Mutating a minibinder against a GCN5-related N-acetyltransferase

The target, a GCN5-related N-acetyltransferase from Cyanophyceae: MVVQSVKLPIAKAIAKQLLNISNQSIILREAQFPQDNLFLLDVYSSTREDVQVVIDWTQEQKTAFIQMQFNAQHSYYQEHYSEAEFLIITVENIPVGRLYIERWDKEFRIIDIALLASHRQQLIGSSLLKAILMIAQEEGLAVTIHVENYNRAMNLYHRLGFRKIGNCGLYDLMEWLPSSSVNNQ

The starting binder, 63 residues long: MRRRRRWDDEDFAEKIREFFRETLKAFKKMSPEEREEFLRRAAEASKKGSFFEHFVIVIIFFA

Here is the predicted structure of the unmutated complex.
């Protein structure tokens, strides 16, 4: 009898739930480093409007600064979240975002979820979050994420049943809890 | 291997988010010459592939 760990168990569980949630061709695949780095930099850059709007900097300086912070974040994620699944979100075989997620003792931690600006507000993010919540409900686990205080997606997290349980600078720690009646199985 | 607990992450997560925020604030206050030097060092740190090297650069420019 071969006992092998399932490769990308969270991604596979999400894919199963998505069949019941969305008609979109949302597919998660493992990020490849460095092959996906240019794409992931584009995703990261799309989240950094705070840098892009600085008038006094050249575009070269803005690009280099964003590149530096992307590289620092990438190194930190690789070093700190060694058991995470680092996933590329694709729609119709086109990369559109990233989903970094790790299973912890009592929760799924969404380390990062981001889409290119062109693919926001199309139910991609909400479908992925709903799939994660369905898995968490089945496993009796919480789901947590740090969200910027003024992030436009905050309303989505509240609608899905996340609650603020802490604050860390400009980020709120948001938590979703499974129903206790289902957890008794 | 034990799965991670929330307390294990909380200290690192706070310090890392502070690092990114303070780095942006510091960069905004730099002269054009300081920004060029900071970016040059950041590119060298990226070649090494370690978060520690990025953190060292920020300490140098904050001190």
């Amino acid at each position: 009898m071969v006992v092998q760990s399932v490769k990308l168990p969270i991604a596979k569980a999400i894919a199963k739930q998505l069949l019941n949630i969305s008609n979109q061709s949302i597919i998660l695949r493992e990020a490849q480093f460095p092959q996906d780095n240019l794409f992931l930099l584009d995703v990261y850059s799309s989240t950094r409007e705070d840098v892009q709007v600085v008038i006094d900097w050249t575009q070269e300086q803005k690009t280099a600064f964003i590149q530096m912070q992307f590289n620092a974040q990438h190194s930190y994620y690789q070093e700190h979240y060694s058991e995470a699944e680092f996933l590329i979100i694709t729609v119709e075989n086109i990369p559109v975002g990233r989903l970094y997620i790790e299973r912890w003792d009592k929760e799924f931690r969404i380390i990062d979820i981001a889409l290119l600006a062109s693919h926001r507000q199309q139910l991609i993010g909400s479908s992925l979050l709903k799939a994660i919540l369905m898995i968490a409900q089945e496993e009796g686990l919480a789901v947590t994420i740090h969200v910027e205080n003024y992030n436009r997606a905050m309303n989505l997290y509240h609608r899905l049943g996340f609650r603020k349980i802490g604050n860390c600078g400009l980020y709120d720690l948001m938590e979703w809890l499974p129903s206790s009646s289902v957890n008794n199985q | 291997m034990r799965r991670r607990r929330r307390w294990d992450d909380e200290d690192f997560a706070e310090k890392i988010r502070e690092f990114f925020r303070e780095t942006l604030k510091a960069f905004k206050k730099m002269s054009p010459e300081e920004r060029e030097e900071f970016l040059r060092r950041a590119a060298e740190a990226s070649k090494k592939g370690s978060f520690f090297e990025h953190f060292v650069i920020v300490i140098i420019f904050f001190a």

The site includes a helical stretch of the target from Q61 to H80, nearby residues such as V51 and W57, and strands carrying R109, I111 and H146. All structures and binding effects here come from computer prediction, not laboratory testing. Each candidate is made from the best design so far, called the template, and compared with it.

Candidate 1. Were the binder to carry F to Q at position 20, how would it fare against the starting design?

Prediction: likely better. In the binder's first helix, F20 lies against the target's Q69, A72 and Q73. Glutamine keeps the packing and a hydrogen bond with Q69 and adds a hydrogen bond to the target's Y44 as the pose shifts. This partly polar spot seems to suit an amide more than a ring. Q20 enters the template.

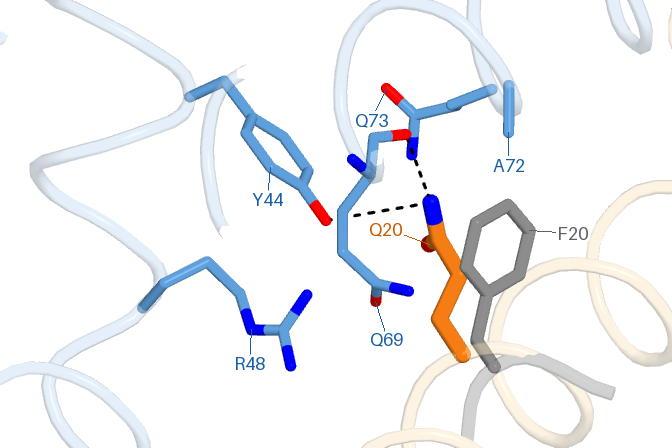
F to Q at position 20 near Y44, Q69 and A72, with the old side chain gray, the new one orange and target residues blue. In every panel, a dashed line is a polar contact in that particular model; the discussion ignores those that don't recur across predictions.

Candidate 2. Is F to Y at position 38 a gain, a loss or a wash?

Prediction: a loss. From the second helix, F38 packs against the target's F65 and M68, whereas tyrosine keeps only M68. A hydroxyl may be unwelcome on this greasy surface, and F38 stays.

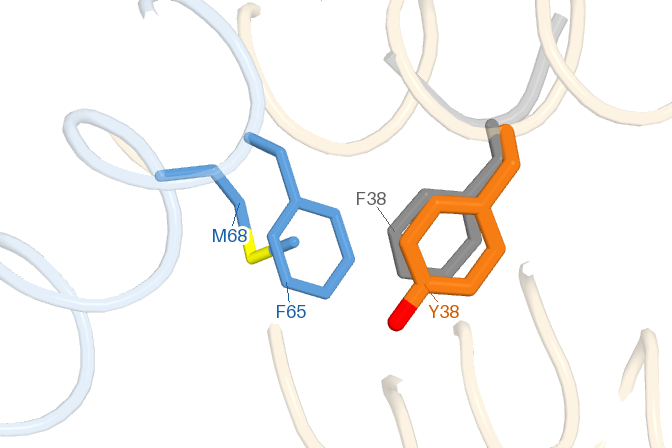
F to Y at position 38, with target F65 and M68.

Candidate 3. Does combining K to E at position 15 with A to Y at position 42 improve binding?

Prediction: no, a regression. In the first helix, E15 hydrogen-bonds to the target's Y76, which lysine only grazes. In the second, Y42 rests on the target's M68 as alanine does. The pose shifts, however, and binder S46 loses the target's N71. The bulky tyrosine could be responsible, but the effects cannot be separated. Neither mutation is kept.

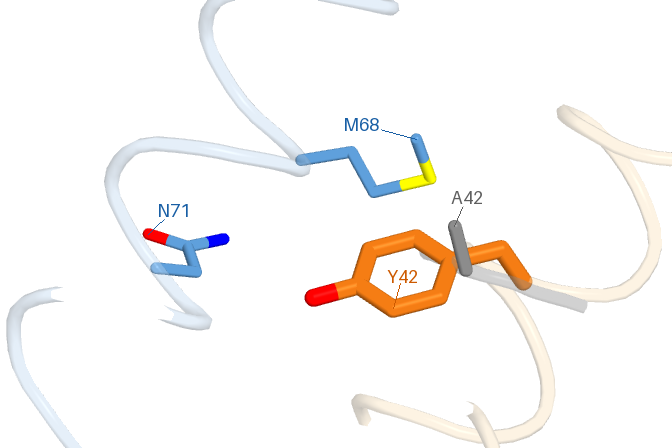
A to Y at position 42, with target M68 and N71.

Candidate 4. Would swapping the template for a candidate with K to R at position 48 improve binding?

Prediction: no, a setback. Neither side chain makes lasting contact with the target from this second-helix position, so the contacts offer no explanation. The binder keeps K48.

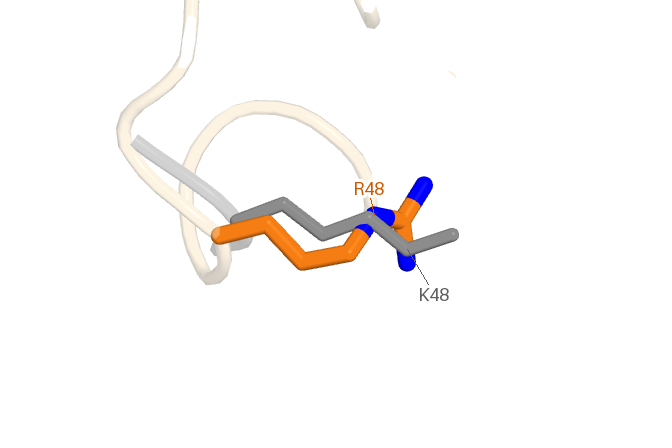
K to R at position 48, with no target residue near enough to draw.

Candidate 5. How does R to Q at position 21, together with A to R at position 42, affect binding?

Prediction: very unfavourably. The candidate cannot be placed on the target with confidence. In the template, R21 forms salt bridges with the target's D50 and E148 and hydrogen-bonds to Y171, while A42 sits against M68. Removing the first charge could hurt, as could forcing a long, charged side chain against methionine. Both mutations are dropped.

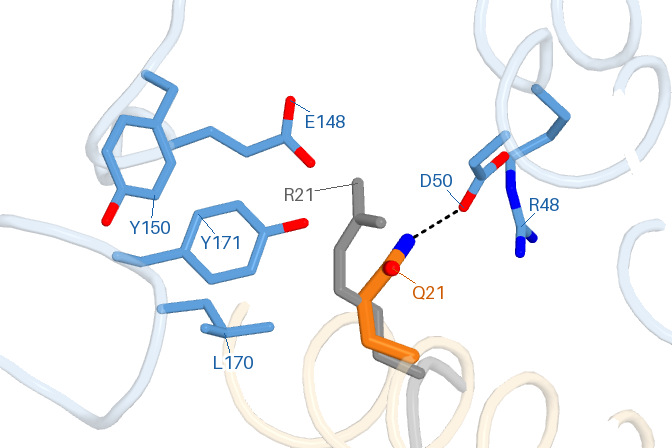
R to Q at position 21, with target D50, E148 and Y171.

Candidate 6. Were the binder to carry L to F at position 24, how would it fare?

Prediction: likely better than the template. From the first helix, L24 packs against the target's D50, V51, W57 and F65. Phenylalanine keeps these and also reaches V54, probably filling the largely hydrophobic pocket more completely. The gain comes even though binder R21 loses its salt bridges, so they appear dispensable here. F24 is carried forward.

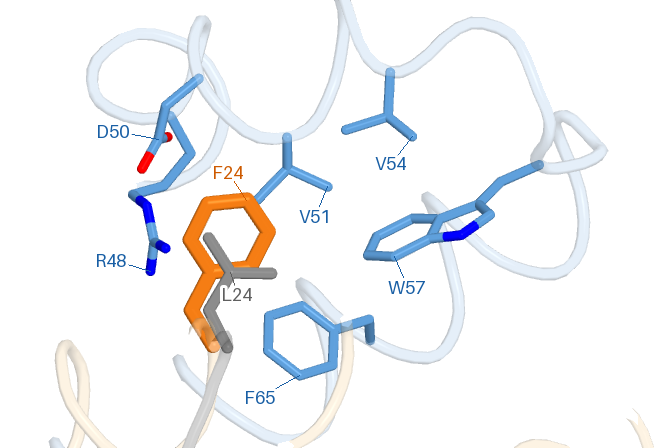
L to F at position 24, with target V51, V54, W57 and F65.

Candidate 7. Is R to M at position 6, plus H to R at position 54, a gain, a loss or a wash?

Prediction: a loss. In the binder's opening loop, methionine gives up arginine's salt bridge to the target's E107 and its packing on W104. In the third helix, R54 only brushes the target's N71 and A72, where histidine packs. The pose shifts, and either weakened contact could be the cause. The template stands.

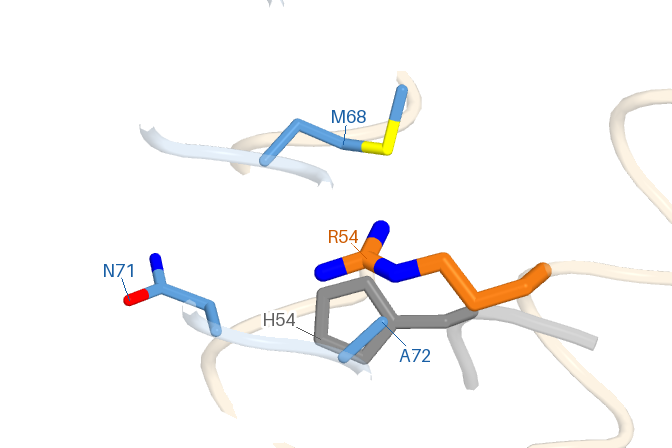
H to R at position 54, with target M68, N71 and A72.

Candidate 8. Does M in place of F at position 27 improve binding?

Prediction: no, it is about the same. Both side chains reach from the first helix to the target's W57 and F65, suggesting that a flexible hydrophobic chain can stand in for the ring. The template keeps F27.

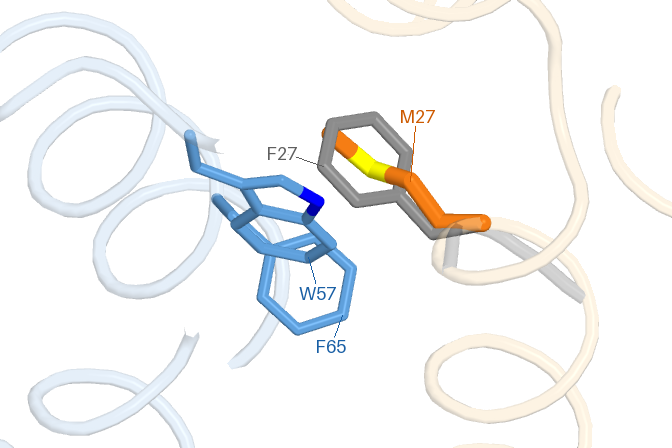
F to M at position 27, with target W57 and F65.

Candidate 9. Would a candidate with F to M at position 27 and H to I at position 54 bind better than the template?

Prediction: yes, an improvement. M27 again lies on the target's W57 and F65. Isoleucine keeps histidine's contacts with the target's N71 and A72 and adds M68. Since M27 alone is neutral, I54 probably supplies the gain, its branched hydrocarbon chain suiting the methionine and alanine opposite. Both mutations join the template.

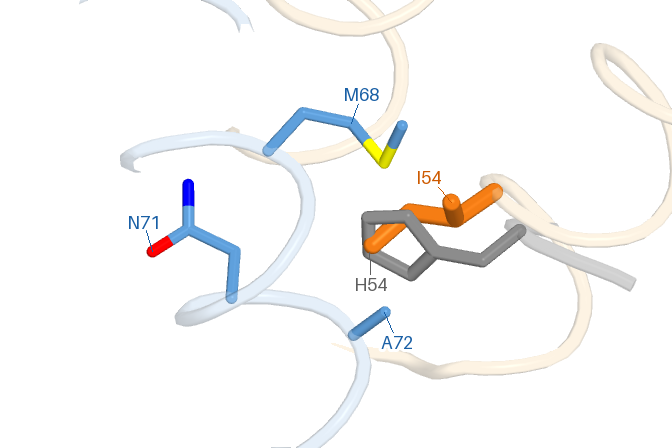
H to I at position 54, with target M68, N71 and A72.

Candidate 10. What is the effect of K to R at position 48 on this template?

Prediction: unfavourable. The positive charge is preserved and neither residue steadily touches the target, so the loss again goes unexplained. The mutation is discarded.

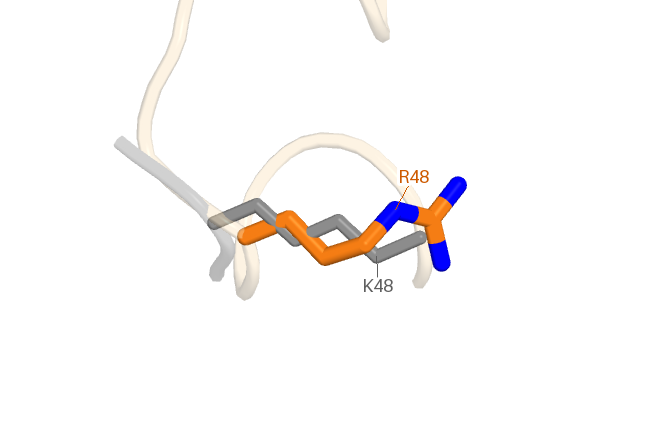
K to R at position 48, with no target residue in drawing range.

Candidate 11. Were the binder to carry A to F at position 13 and K to R at position 48, how would it fare?

Prediction: likely worse than the template. In the first helix, A13 packs on the target's Y81 and hydrogen-bonds to it through the backbone. Phenylalanine trades both for packing on the target's H146, while binder R48 has no steady partner. The ring may be too large, but R48 alone already does worse, so F13 cannot be singled out. Neither is kept.

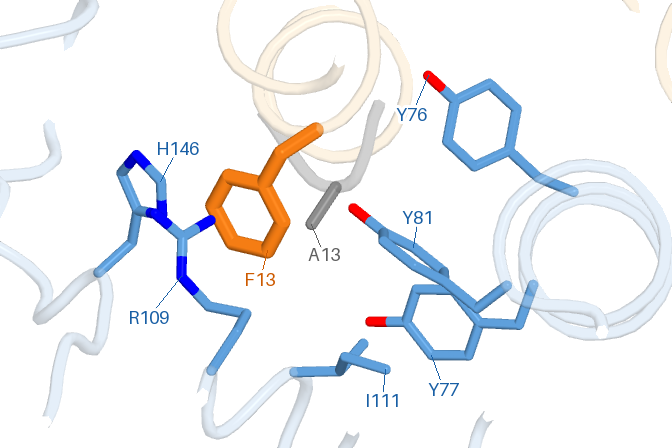
A to F at position 13, with target Y81, I111 and H146.

Candidate 12. Is E to N at position 36 a gain, a loss or a wash?

Prediction: a wash. From the second helix, both residues hydrogen-bond to the target's Q61, though the shorter asparagine no longer packs against it. Neither the charge nor the extra length seems essential. E36 remains.

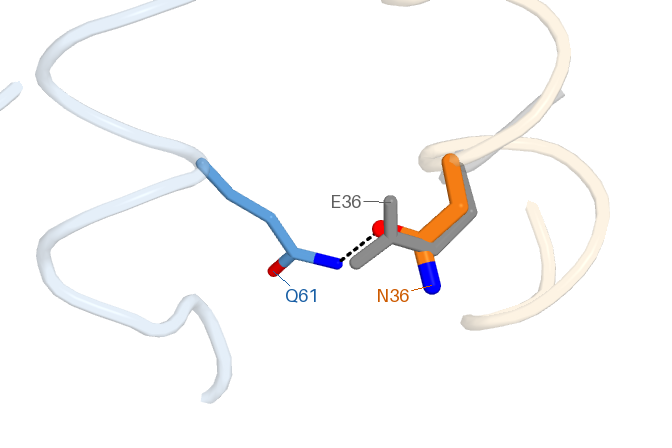
E to N at position 36, with target Q61.

Candidate 13. Does pairing A to S at position 42 with K to R at position 48 improve binding?

Prediction: no, a regression. Serine touches the target's M68 just as alanine does, and binder R48 still lacks a stable contact. Elsewhere, binder F51 loses its backbone hydrogen bond to the target's E79. Because R48 is unfavourable alone, serine's own effect is unclear. The template is unchanged.

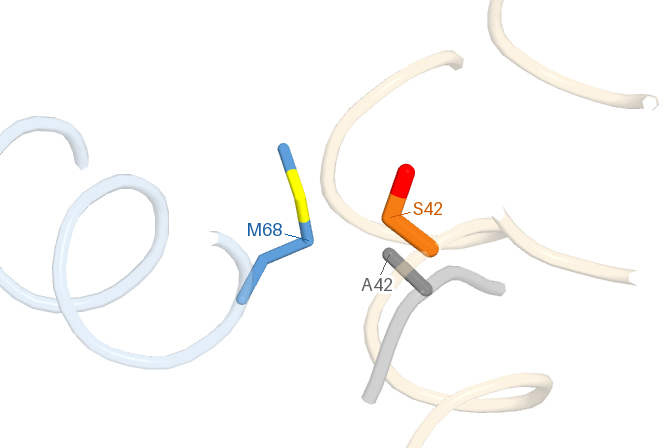
A to S at position 42, with target M68.

Candidate 14. Would replacing the template with a candidate carrying I to P at position 54 improve binding?

Prediction: no, a large setback. Isoleucine's packing on the target's M68, N71 and A72 disappears, the pose shifts, and binder S46 and F51 lose contacts too. Proline lacks the backbone NH used in helical hydrogen bonding, so it may distort the third helix. I54 stays.

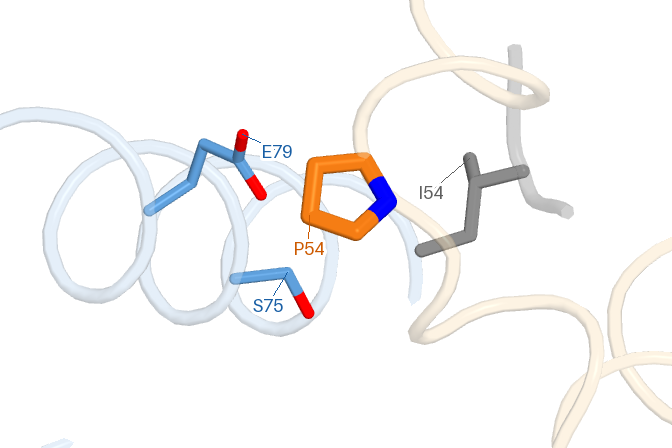
I to P at position 54, with the old binder laid onto the new pose beside target S75 and E79.

Candidate 15. How does F to Y at position 51 affect binding?

Prediction: very unfavourably. In the third helix, F51 packs on the target's A72, S75 and Y76. Tyrosine keeps this packing and forms side-chain hydrogen bonds to the target's E79 and H80, while binder I54 loses touch with N71. These changes do not explain so large a drop, and they show that extra hydrogen bonds need not help. F51 is retained.

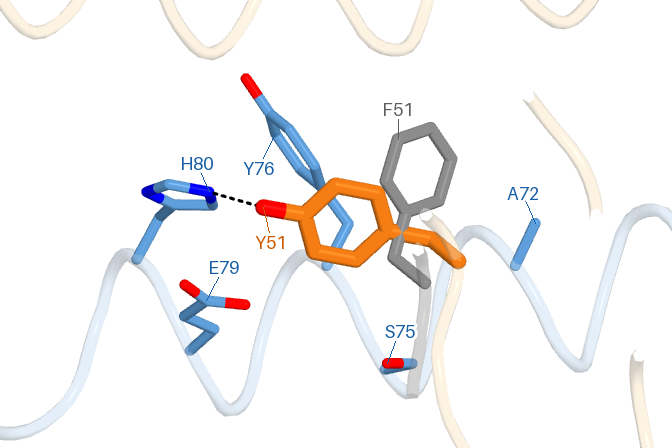
F to Y at position 51, with target S75, Y76, E79 and H80.

Candidate 16. Were the binder to carry A to V at position 13 and E to D at position 36, how would it fare?

Prediction: likely better than the template. Valine preserves alanine's contacts with the target's Y81 and extends to I111 and H146. Aspartate keeps the hydrogen bond to the target's Q61 but gives up the packing. A snugger hydrophobic fit at position 13 is a plausible cause, though neither mutation is tested alone. Both are carried forward.

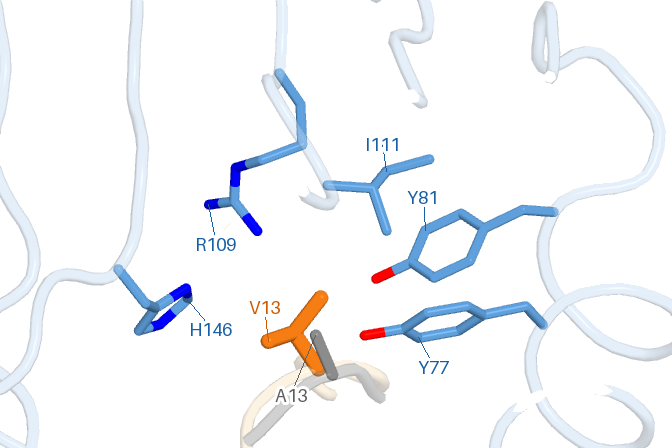
A to V at position 13, with target Y81, I111 and H146.

Candidate 17. Is S to A at position 46 a gain, a loss or a wash?

Prediction: a wash. In the second helix, alanine still rests against the target's N71 but cannot make serine's hydrogen bond, which apparently contributes little. The template keeps S46.

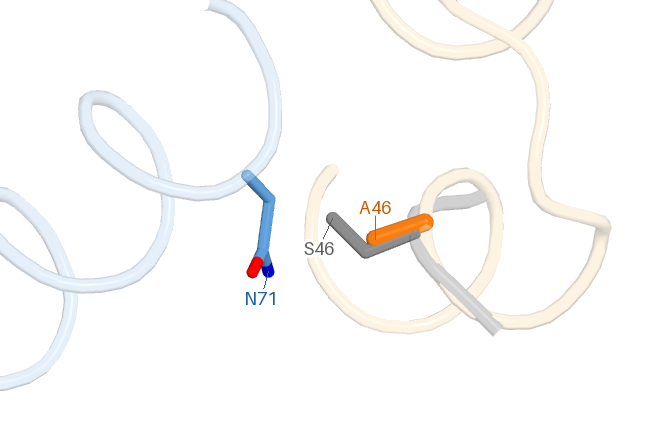
S to A at position 46, with target N71.

The best design overall is candidate 16, which carries V13, Q20, F24, M27, D36 and I54. It has a confidently modelled interface and is predicted to bind far better than the starting design.

Its sequence: MRRRRRWDDEDFVEKIREFQRETFKAMKKMSPEERDEFLRRAAEASKKGSFFEIFVIVIIFFA

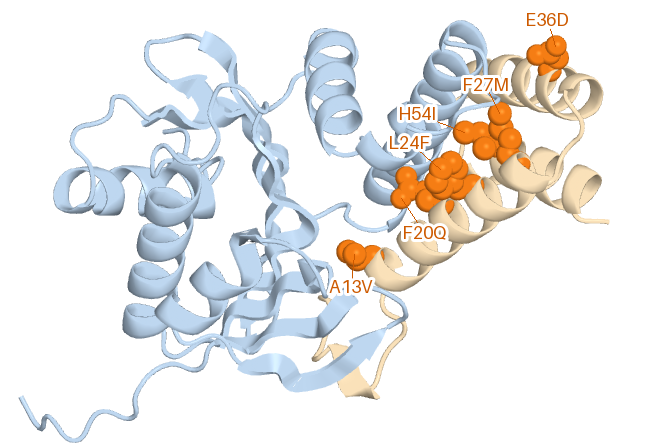
The final complex, with the target pale blue, the binder pale orange and the side chains that differ from the start as orange spheres.

What does this target want from a binder? The predictions favour hydrophobic side chains along its helical face: F at binder position 24 in the pocket beside the target's V54, W57 and F65, F or M at 27, F at 38 and I at 54 against M68, and F at 51 against A72 and Y76. V at 13 appears to suit the space between the target's Y81, I111 and H146, though its support comes from a paired mutation.

Among polar residues, the predictions favour Q at binder position 20, bonding to the target's Y44 and Q69. Position 36 reaches the target's Q61 with E, N or D, and position 46 tolerates S or A.

They disfavour tyrosine at binder positions 38 and 51, proline at 54 and, for reasons unseen at the interface, arginine at 48. Keeping R6, K15, R21 and A42 is the cautious choice, since their replacements are tested only in pairs, all predicted to bind worse.